# Shaping a minibinder for a bacterial Hsp20 protein

A tryptophan, with its broad aromatic ring, sits on a strand of the site considered here, flanked by hydrophobic and charged neighbours. The target is a bacterial Hsp20/alpha crystallin family protein, and the design is a 92-residue minibinder. All structures are models, and every effect on binding comes from a calculation rather than an experiment.

Target sequence: MARDAFRFLPLFLPGAQTARQPEWQPSVDVYRSRNGWLVKFDLAGVHPKDVEWSVAGNALTVRGARRDSLMEEGCRHYHMEITYSRFERRVEVPGDLSSARITTEYRDGMLLVRIEEAGT

Starting binder: GIDVNPIKLSEDEYFFRIRIWKDDGSIPDIGEFDLSELEDDMDVEMYEYGDYVILKITAKKSKIKKLIKYLREVAKKNNIEPNLSNILEVLQ

Predicted starting complex, target first:
């Protein structure tokens, strides 16, 4: 089977067009609070066990996967708009977050991240 | 090393994603007996990847001190420096 030969047609990037769904990036709101930041990620349909967050430098990164865990056996796809993929969203704020106090809460499909800057 | 990513689920329940690894790339000894004792008090899922372990733990706030004690024992057993600041913040 000459599958590699078909990859060199005008659709040379089959992973970008034919083999892969577009990656989903969660929407985010960033609020400036009195002594830090409040960052809210829309992770609708994401189980909290599939979420990881980290802080490095001036950036908060949230990554994970949204799975189609509610699909019943015996169903066929008919019209699909929701993207079920791994995701990664990086948010930069002014300042160095390495010493910030971070707390998080997951509620109603939203991940809320509170960032409290080290005081002056 | 040990990294802990807490997520508050409710007033008295938290989810923790915990990554455990050794700098030499060997699989850390997570203590099967100690881990089984955690399972008496909290929901524990363990995933072993080639050179690191992921623990996914759902626990009531009242049991978090037991989880911290376990992580300190794992750190000592494997001679690694844990980063427990995020889980300690949950207790405040």

At the start, binder strand 1 pairs with the backbone of target T104 and Y106, while binder I7 nestles among target V51, W53, Y106 and L111. Binder strands 2 to 4 face the target stretch from P48 to E52, and helix 3 reaches target R101.

Each mutant is built on the running best and compared with it. Substituted residues always belong to the binder.

## 1. What do N5→S and S85→K do?

N5, on strand 1, rests against target W53 and hydrogen-bonds to its backbone; S85, on helix 3, has no steady contact. The pair is predicted to boost binding greatly and becomes the running best.

S5 keeps the backbone bond, adds another hydrogen bond to W53 and touches target E52. K85 bonds to the backbone of target A100, while binder E89 trades its salt bridge with target R101 for a bond to the target I102 backbone. Either substitution could explain the gain.

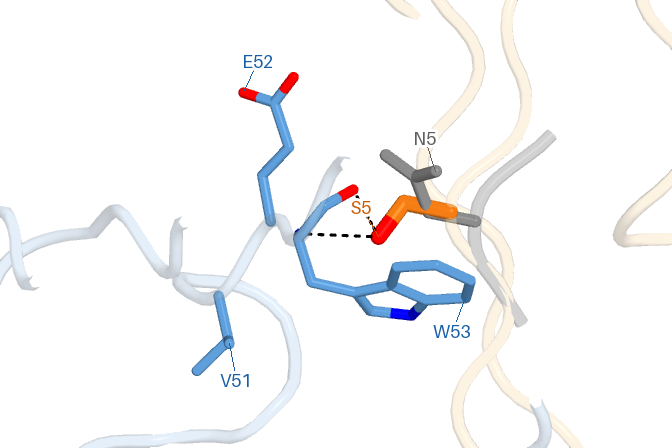
N5→S beside target V51, E52 and W53, with the old side chain gray, the new one orange and target residues blue. Only one of the repeated predictions is pictured each time, with dashes for its possible hydrogen bonds; only those that persist from model to model count as bonds in the text.

## 2. How do P6→Y and N86→M fare?

Both old residues touch target W53, and the P6 backbone bonds to target W53 and T104. The mutant ranks worse.

M86 still meets W53, but Y6 leans on target T103 instead, and binder S5 loses its bond to the W53 backbone. Replacing rigid proline may disturb the seating of strand 1.

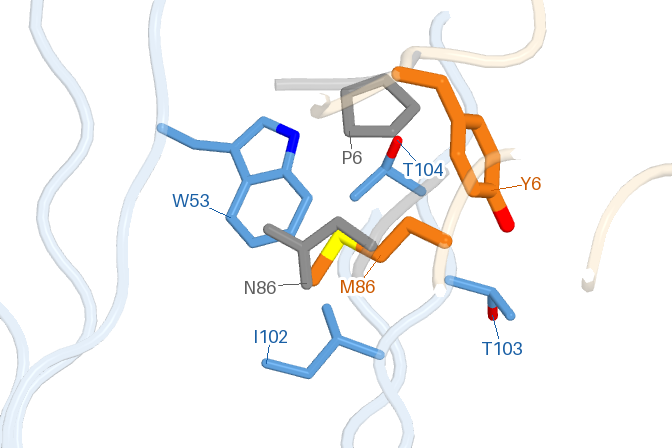
P6→Y and N86→M near target W53, I102, T103 and T104.

## 3. What follows from S5→V and P6→V?

S5 hydrogen-bonds to target W53, and P6 lies against it. These substitutions are predicted to be strongly deleterious.

Lacking a hydroxyl, V5 makes none of serine's hydrogen bonds. V6 keeps its backbone bonds but loses the packing against W53. Both losses may contribute.

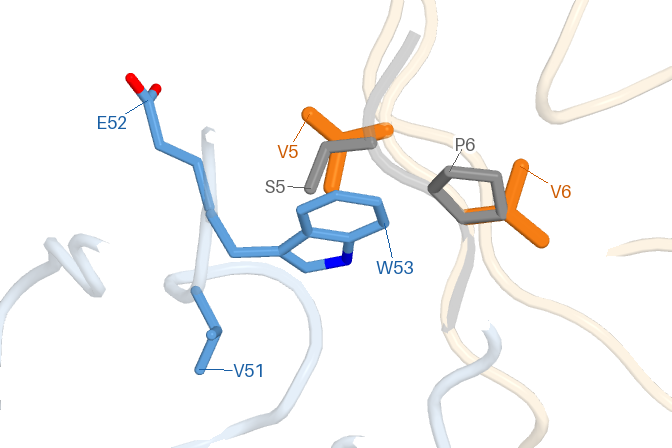
S5→V and P6→V beside target V51, E52 and W53.

## 4. What is the effect of N86→H?

N86 reaches from helix 3 to target W53. Histidine is predicted to be advantageous and joins the running best.

H86 touches both W53 and target I102, and binder I7 regains contact with W53. The flat histidine ring probably fills the space between these target residues better than an amide does.

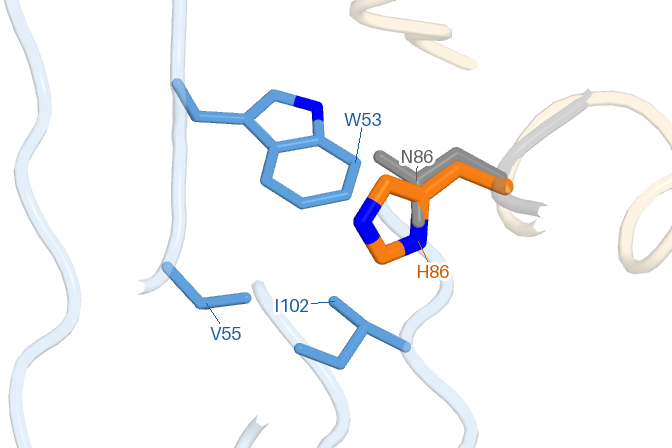
N86→H among target W53, V55 and I102.

## 5. What happens with F15→A and K56→A?

F15, on strand 2, covers target P48 and K49. K56, on strand 4, bonds to the K49 backbone and forms a salt bridge with target D50. The pair is predicted to destabilize the complex severely.

A15 touches only P48, and A56 meets K49 without lysine's polar bonds. The hold on this target loop probably loosens, though the two effects cannot be separated here.

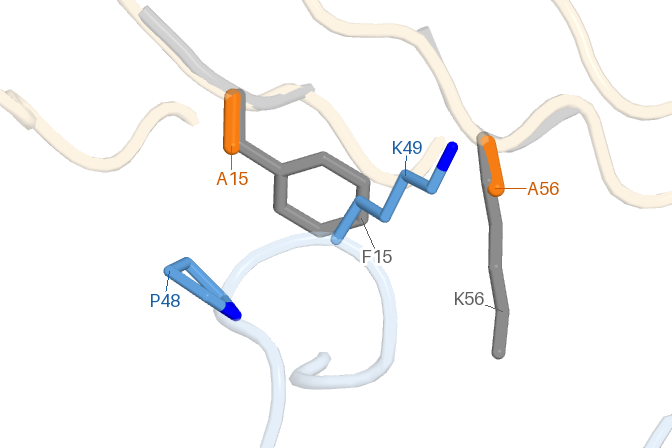
F15→A and K56→A near target P48 and K49, with the old binder laid onto the new pose.

## 6. How do F15→Y and D43→Q compare?

F15 lies against target P48 and K49, while D43, on strand 3, pairs with the charge of K49. This mutant ranks worse.

Y15 preserves the packing and adds a bond to the K49 backbone, but neutral Q43 only grazes K49. The lost salt bridge may outweigh the added hydrogen bond.

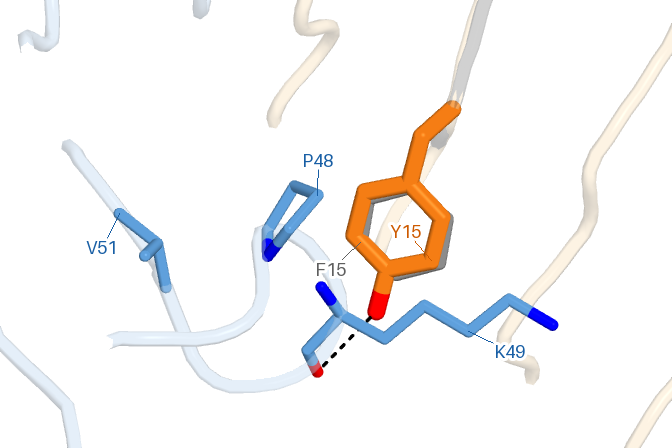
F15→Y beside target P48, K49 and V51.

## 7. What comes of R17→D and D43→E?

R17, on strand 2, forms a salt bridge with target E52, as D43 does with target K49. The combination is predicted to be highly damaging.

No reliable bound arrangement emerges, so new contacts cannot be read. Repulsion between D17 and target E52 is plausible, although the longer E43 may also matter.

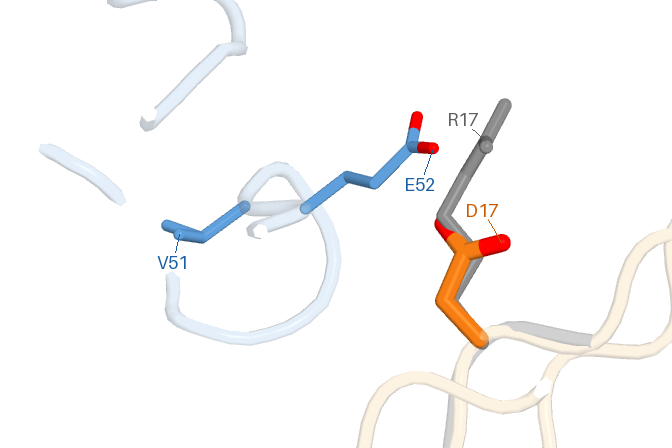
R17→D near target V51 and E52, with the mutant laid onto the earlier design's pose.

## 8. What do R17→N and E89→Q do?

R17 pairs with target E52; E89 touches and hydrogen-bonds to target R101 and bonds to the target I102 backbone. The substitutions are predicted to be beneficial, and both enter the running best.

N17 still touches E52, without the salt bridge. Q89 keeps glutamate's contacts, and binder K85 gains a bond to the target S98 backbone. Neither charge appears essential, but the contacts do not clearly explain the gain.

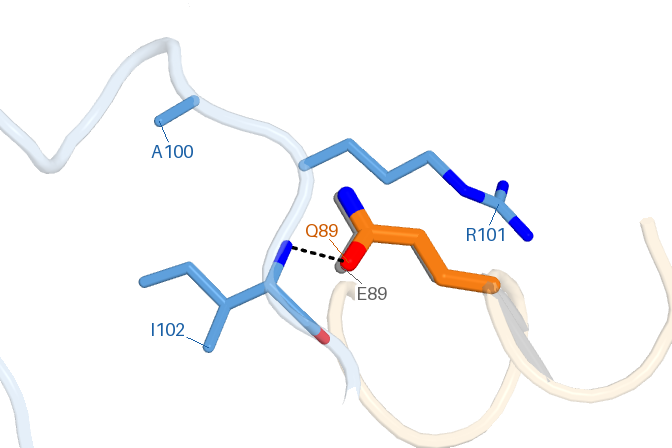
E89→Q beside target A100, R101 and I102.

## 9. How does D34→L fare?

D34, on helix 1, makes no lasting contact with the target. Leucine is predicted to be neutral, and the running best stands.

L34 finds no partner either, probably because this position lies outside the interface.

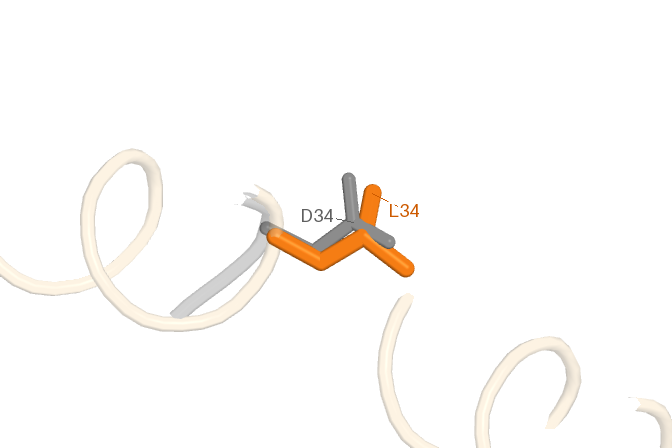
D34→L, with no target residue close enough to draw.

## 10. What follows from D3→N and K56→A?

D3, on strand 1, has no steady partner, whereas K56 engages target K49 and D50. The mutant ranks far worse.

N3 merely brushes target E52, W53 and S54, and A56 loses touch with the target. The salt bridge from binder D43 to K49 also disappears. Suspicion falls on K56→A, shared with mutant 5.

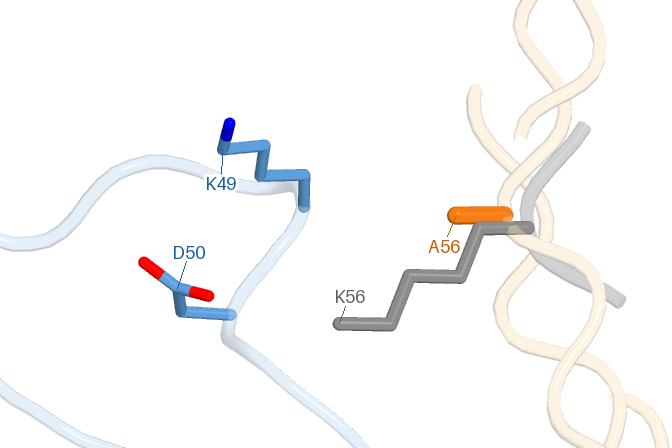
K56→A near target K49 and D50.

## 11. What happens with F15→A and Y49→D?

F15 covers target P48 and K49; binder Y49, on strand 3, has no regular contact. Together the substitutions are predicted to diminish binding.

Binder D49 gains a salt bridge with target R86, but A15 no longer reaches target K49, and binder K56 loses its bond to that residue's backbone. The aromatic ring may help hold the loop in position.

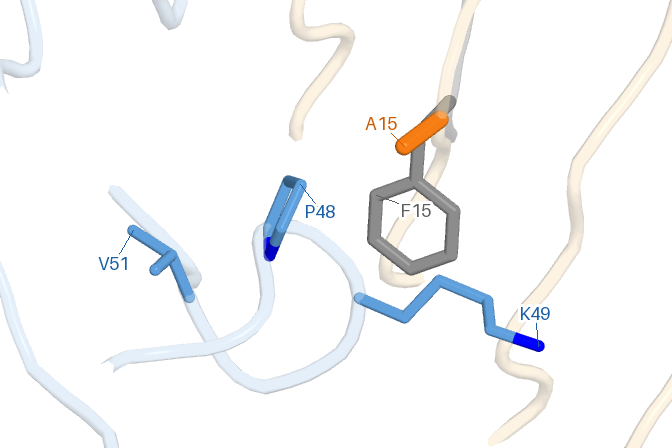
F15→A beside target P48, K49 and V51.

## 12. What is the effect of D43→K and H86→Q?

D43 pairs with target K49, and H86 spans target W53 and I102. The pair is predicted to be deleterious.

K43 brings a positive charge close to K49, while Q86 keeps only the W53 contact. Repulsion and reduced packing are both plausible causes.

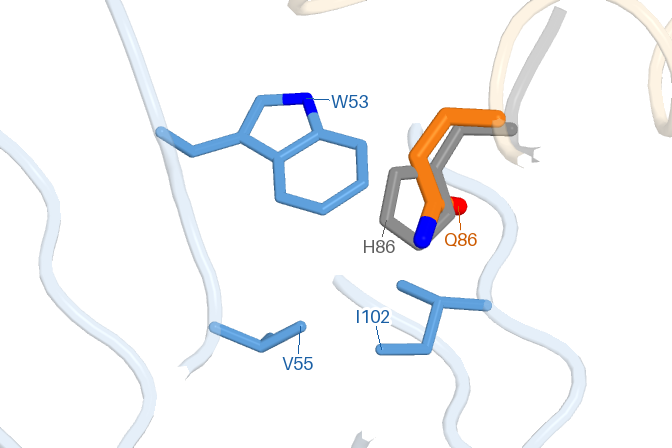
H86→Q among target W53, V55 and I102.

## 13. How do S5→I and Q92→H compare?

S5 hydrogen-bonds to target W53, and Q92, at the binder's tail, to target R101. This mutant ranks worse.

I5 touches target E52 and W53 without hydrogen bonding, and H92 bonds to R101 through its own backbone. Binder R19 loses a salt bridge with E52. As with valine, a bulkier nonpolar residue may suit position 5 poorly.

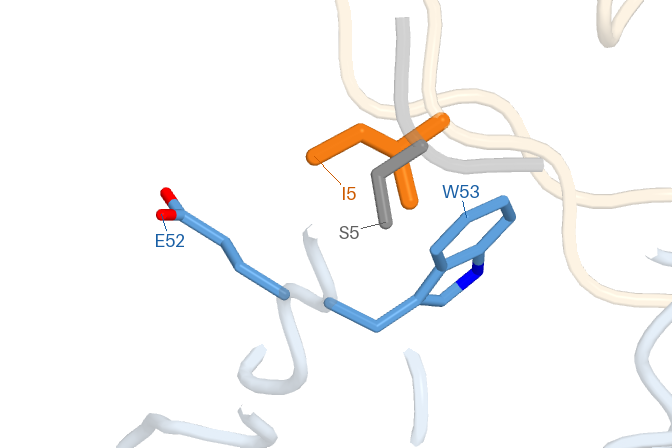
S5→I beside target E52 and W53.

## 14. What does K56→A do alone?

K56 bonds to the backbone of target K49 and pairs with target D50. Its replacement is predicted to diminish binding sharply.

A56 makes no steady contact, and binder S5 loses a hydrogen bond to target W53. This substitution alone therefore suffices for a large drop, probably because reaching the loop takes lysine's length and charged tip.

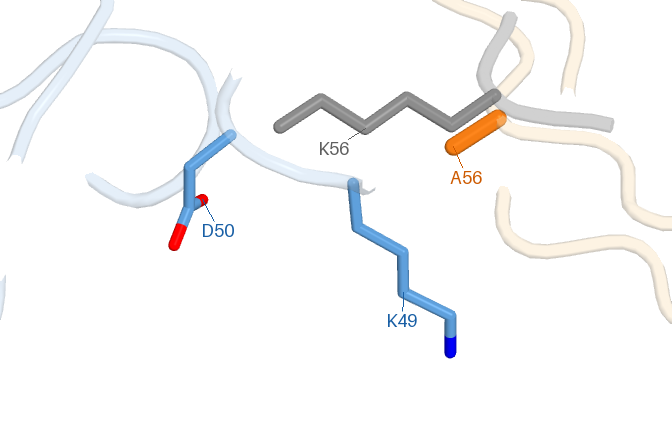
K56→A beside target K49 and D50.

## 15. What comes of F15→S and N17→S?

F15 rests on target P48 and K49, and N17 on target E52. The two serines are predicted to destabilize the complex.

S17 retains E52, but S15 hardly reaches the loop. Binder K56 loses its bond to the K49 backbone and sits near the like charge of target R67. The pattern again suggests a supporting role for the ring.

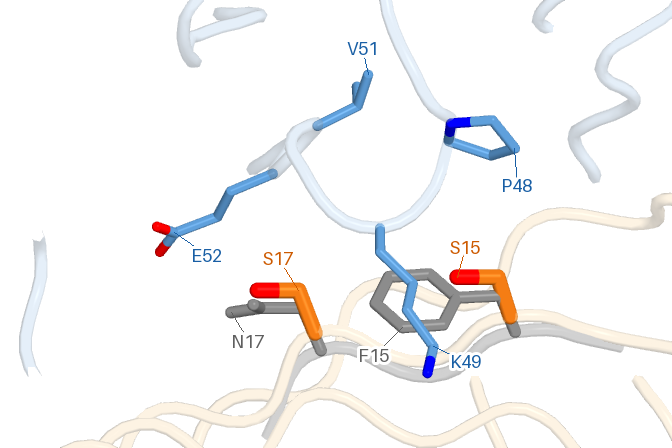
F15→S and N17→S near target P48, K49, V51 and E52.

## 16. How do S5→T and K85→E fare?

S5 hydrogen-bonds to target W53, and K85 to the backbone of target S98 and A100. The mutant ranks far worse.

Despite its hydroxyl, T5 only rests against W53, perhaps because its extra methyl spoils the geometry. E85 just skims S98 and A100, and a carboxylate cannot donate hydrogen bonds to backbone carbonyls. Either loss could dominate.

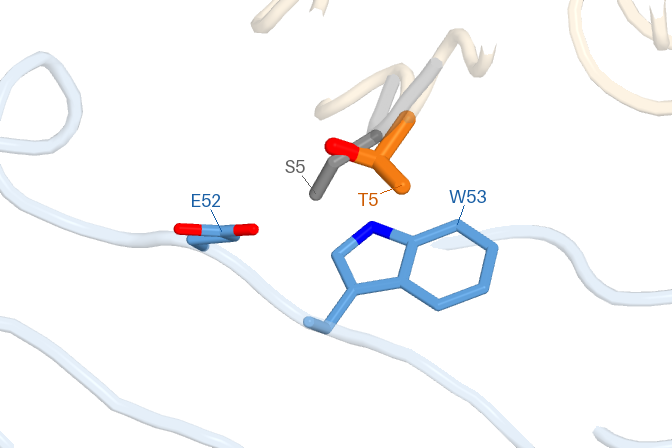
S5→T beside target E52 and W53.

## 17. What do L9→H and Q92→L do?

L9, on strand 1, touches target P48, while Q92 bonds to target R101. The pair is predicted to be severely damaging.

The binder cannot be placed with confidence, so the cause is uncertain. Polar histidine may fit poorly beside P48, and leucine's side chain cannot hydrogen-bond.

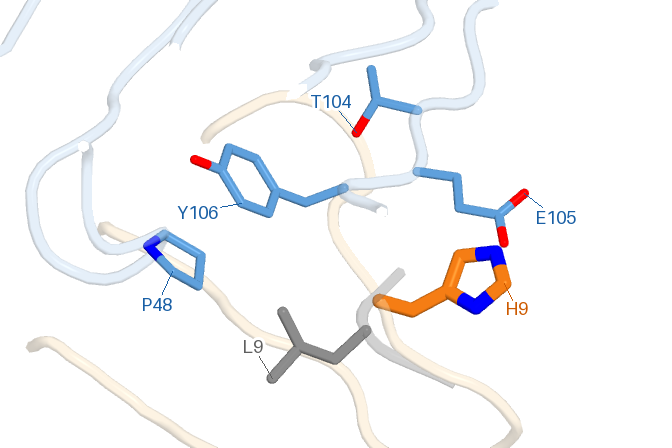
L9→H near target P48, T104, E105 and Y106, with the mutant laid onto the earlier design's pose.

## 18. What follows from E45→L and H86→P?

E45, on strand 3, forms a salt bridge with target K49, and H86 touches target W53 and I102. The combination is predicted to diminish binding.

L45 has no steady partner, and P86 retains only W53. Both losses may count, and proline may also strain helix 3.

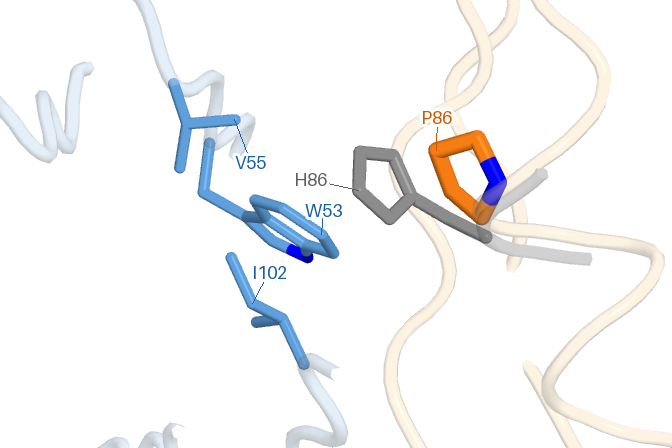
H86→P among target W53, V55 and I102.

## 19. What is the effect of S36→K?

S36, on helix 1, has no persistent target contact. Lysine is predicted to be tolerated, ranking about the same, and is not carried forward.

K36 also makes no steady contact, which likely explains the indifference.

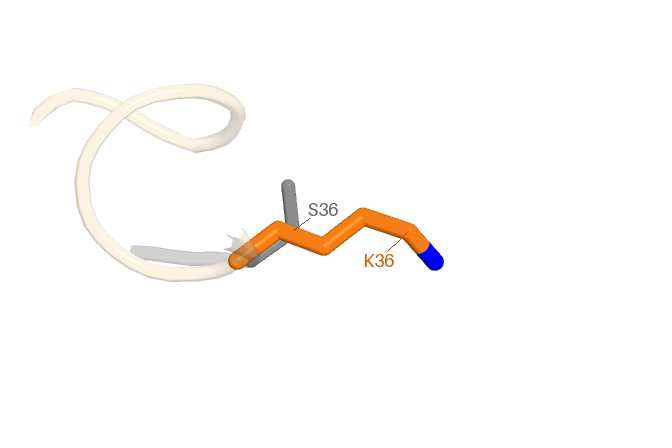
S36→K, with no target residue near enough to draw.

## The resulting design

The overall best is mutant 8, which carries N5→S, R17→N, S85→K, N86→H and E89→Q. It ranks far better than the start, and its interface is predicted with confidence.

Final binder: GIDVSPIKLSEDEYFFNIRIWKDDGSIPDIGEFDLSELEDDMDVEMYEYGDYVILKITAKKSKIKKLIKYLREVAKKNNIEPNLKHILQVLQ

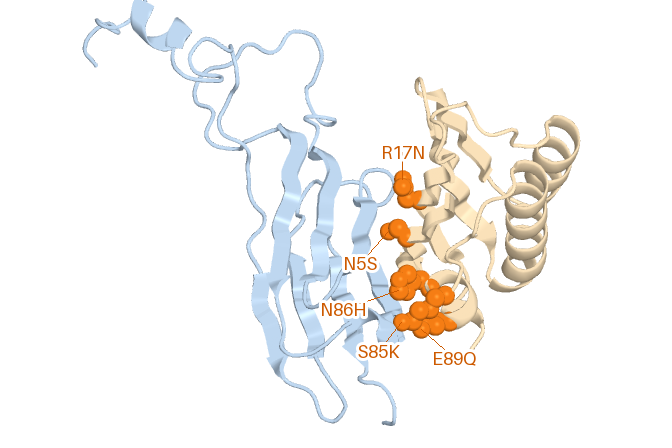
The whole final complex, with the target pale blue, the binder pale orange and side chains that differ from the start as orange spheres.

## What this target wants from a binder

The predictions favor a binder that surrounds target W53. Binder position 5 suits a small hydrogen-bonding serine, position 6 a proline, and position 86 a histidine that also reaches target I102. Hydrophobic packing by binder I7 and backbone pairing by binder K8 are present at start and finish, though neither is tested by substitution.

At the target loop from P48 to D50, the clearest preference is for binder K56. Favored designs also keep nonpolar L9 and F15 against this loop, with acidic D43 and E45 facing target K49. Along target S98 to I102, they offer hydrogen-bond donors from binder K85, Q89 and Q92, while a neutral amide serves at binder position 17.

The predictions argue against removing binder K56. Less certainly, since the evidence comes from paired substitutions, they disfavor branched residues at binder position 5, small ones at 15, acids at 17 or 85, and loss of the acids at 43 or 45. The substitutions tried on helix 1, away from the target, offer no predicted gain.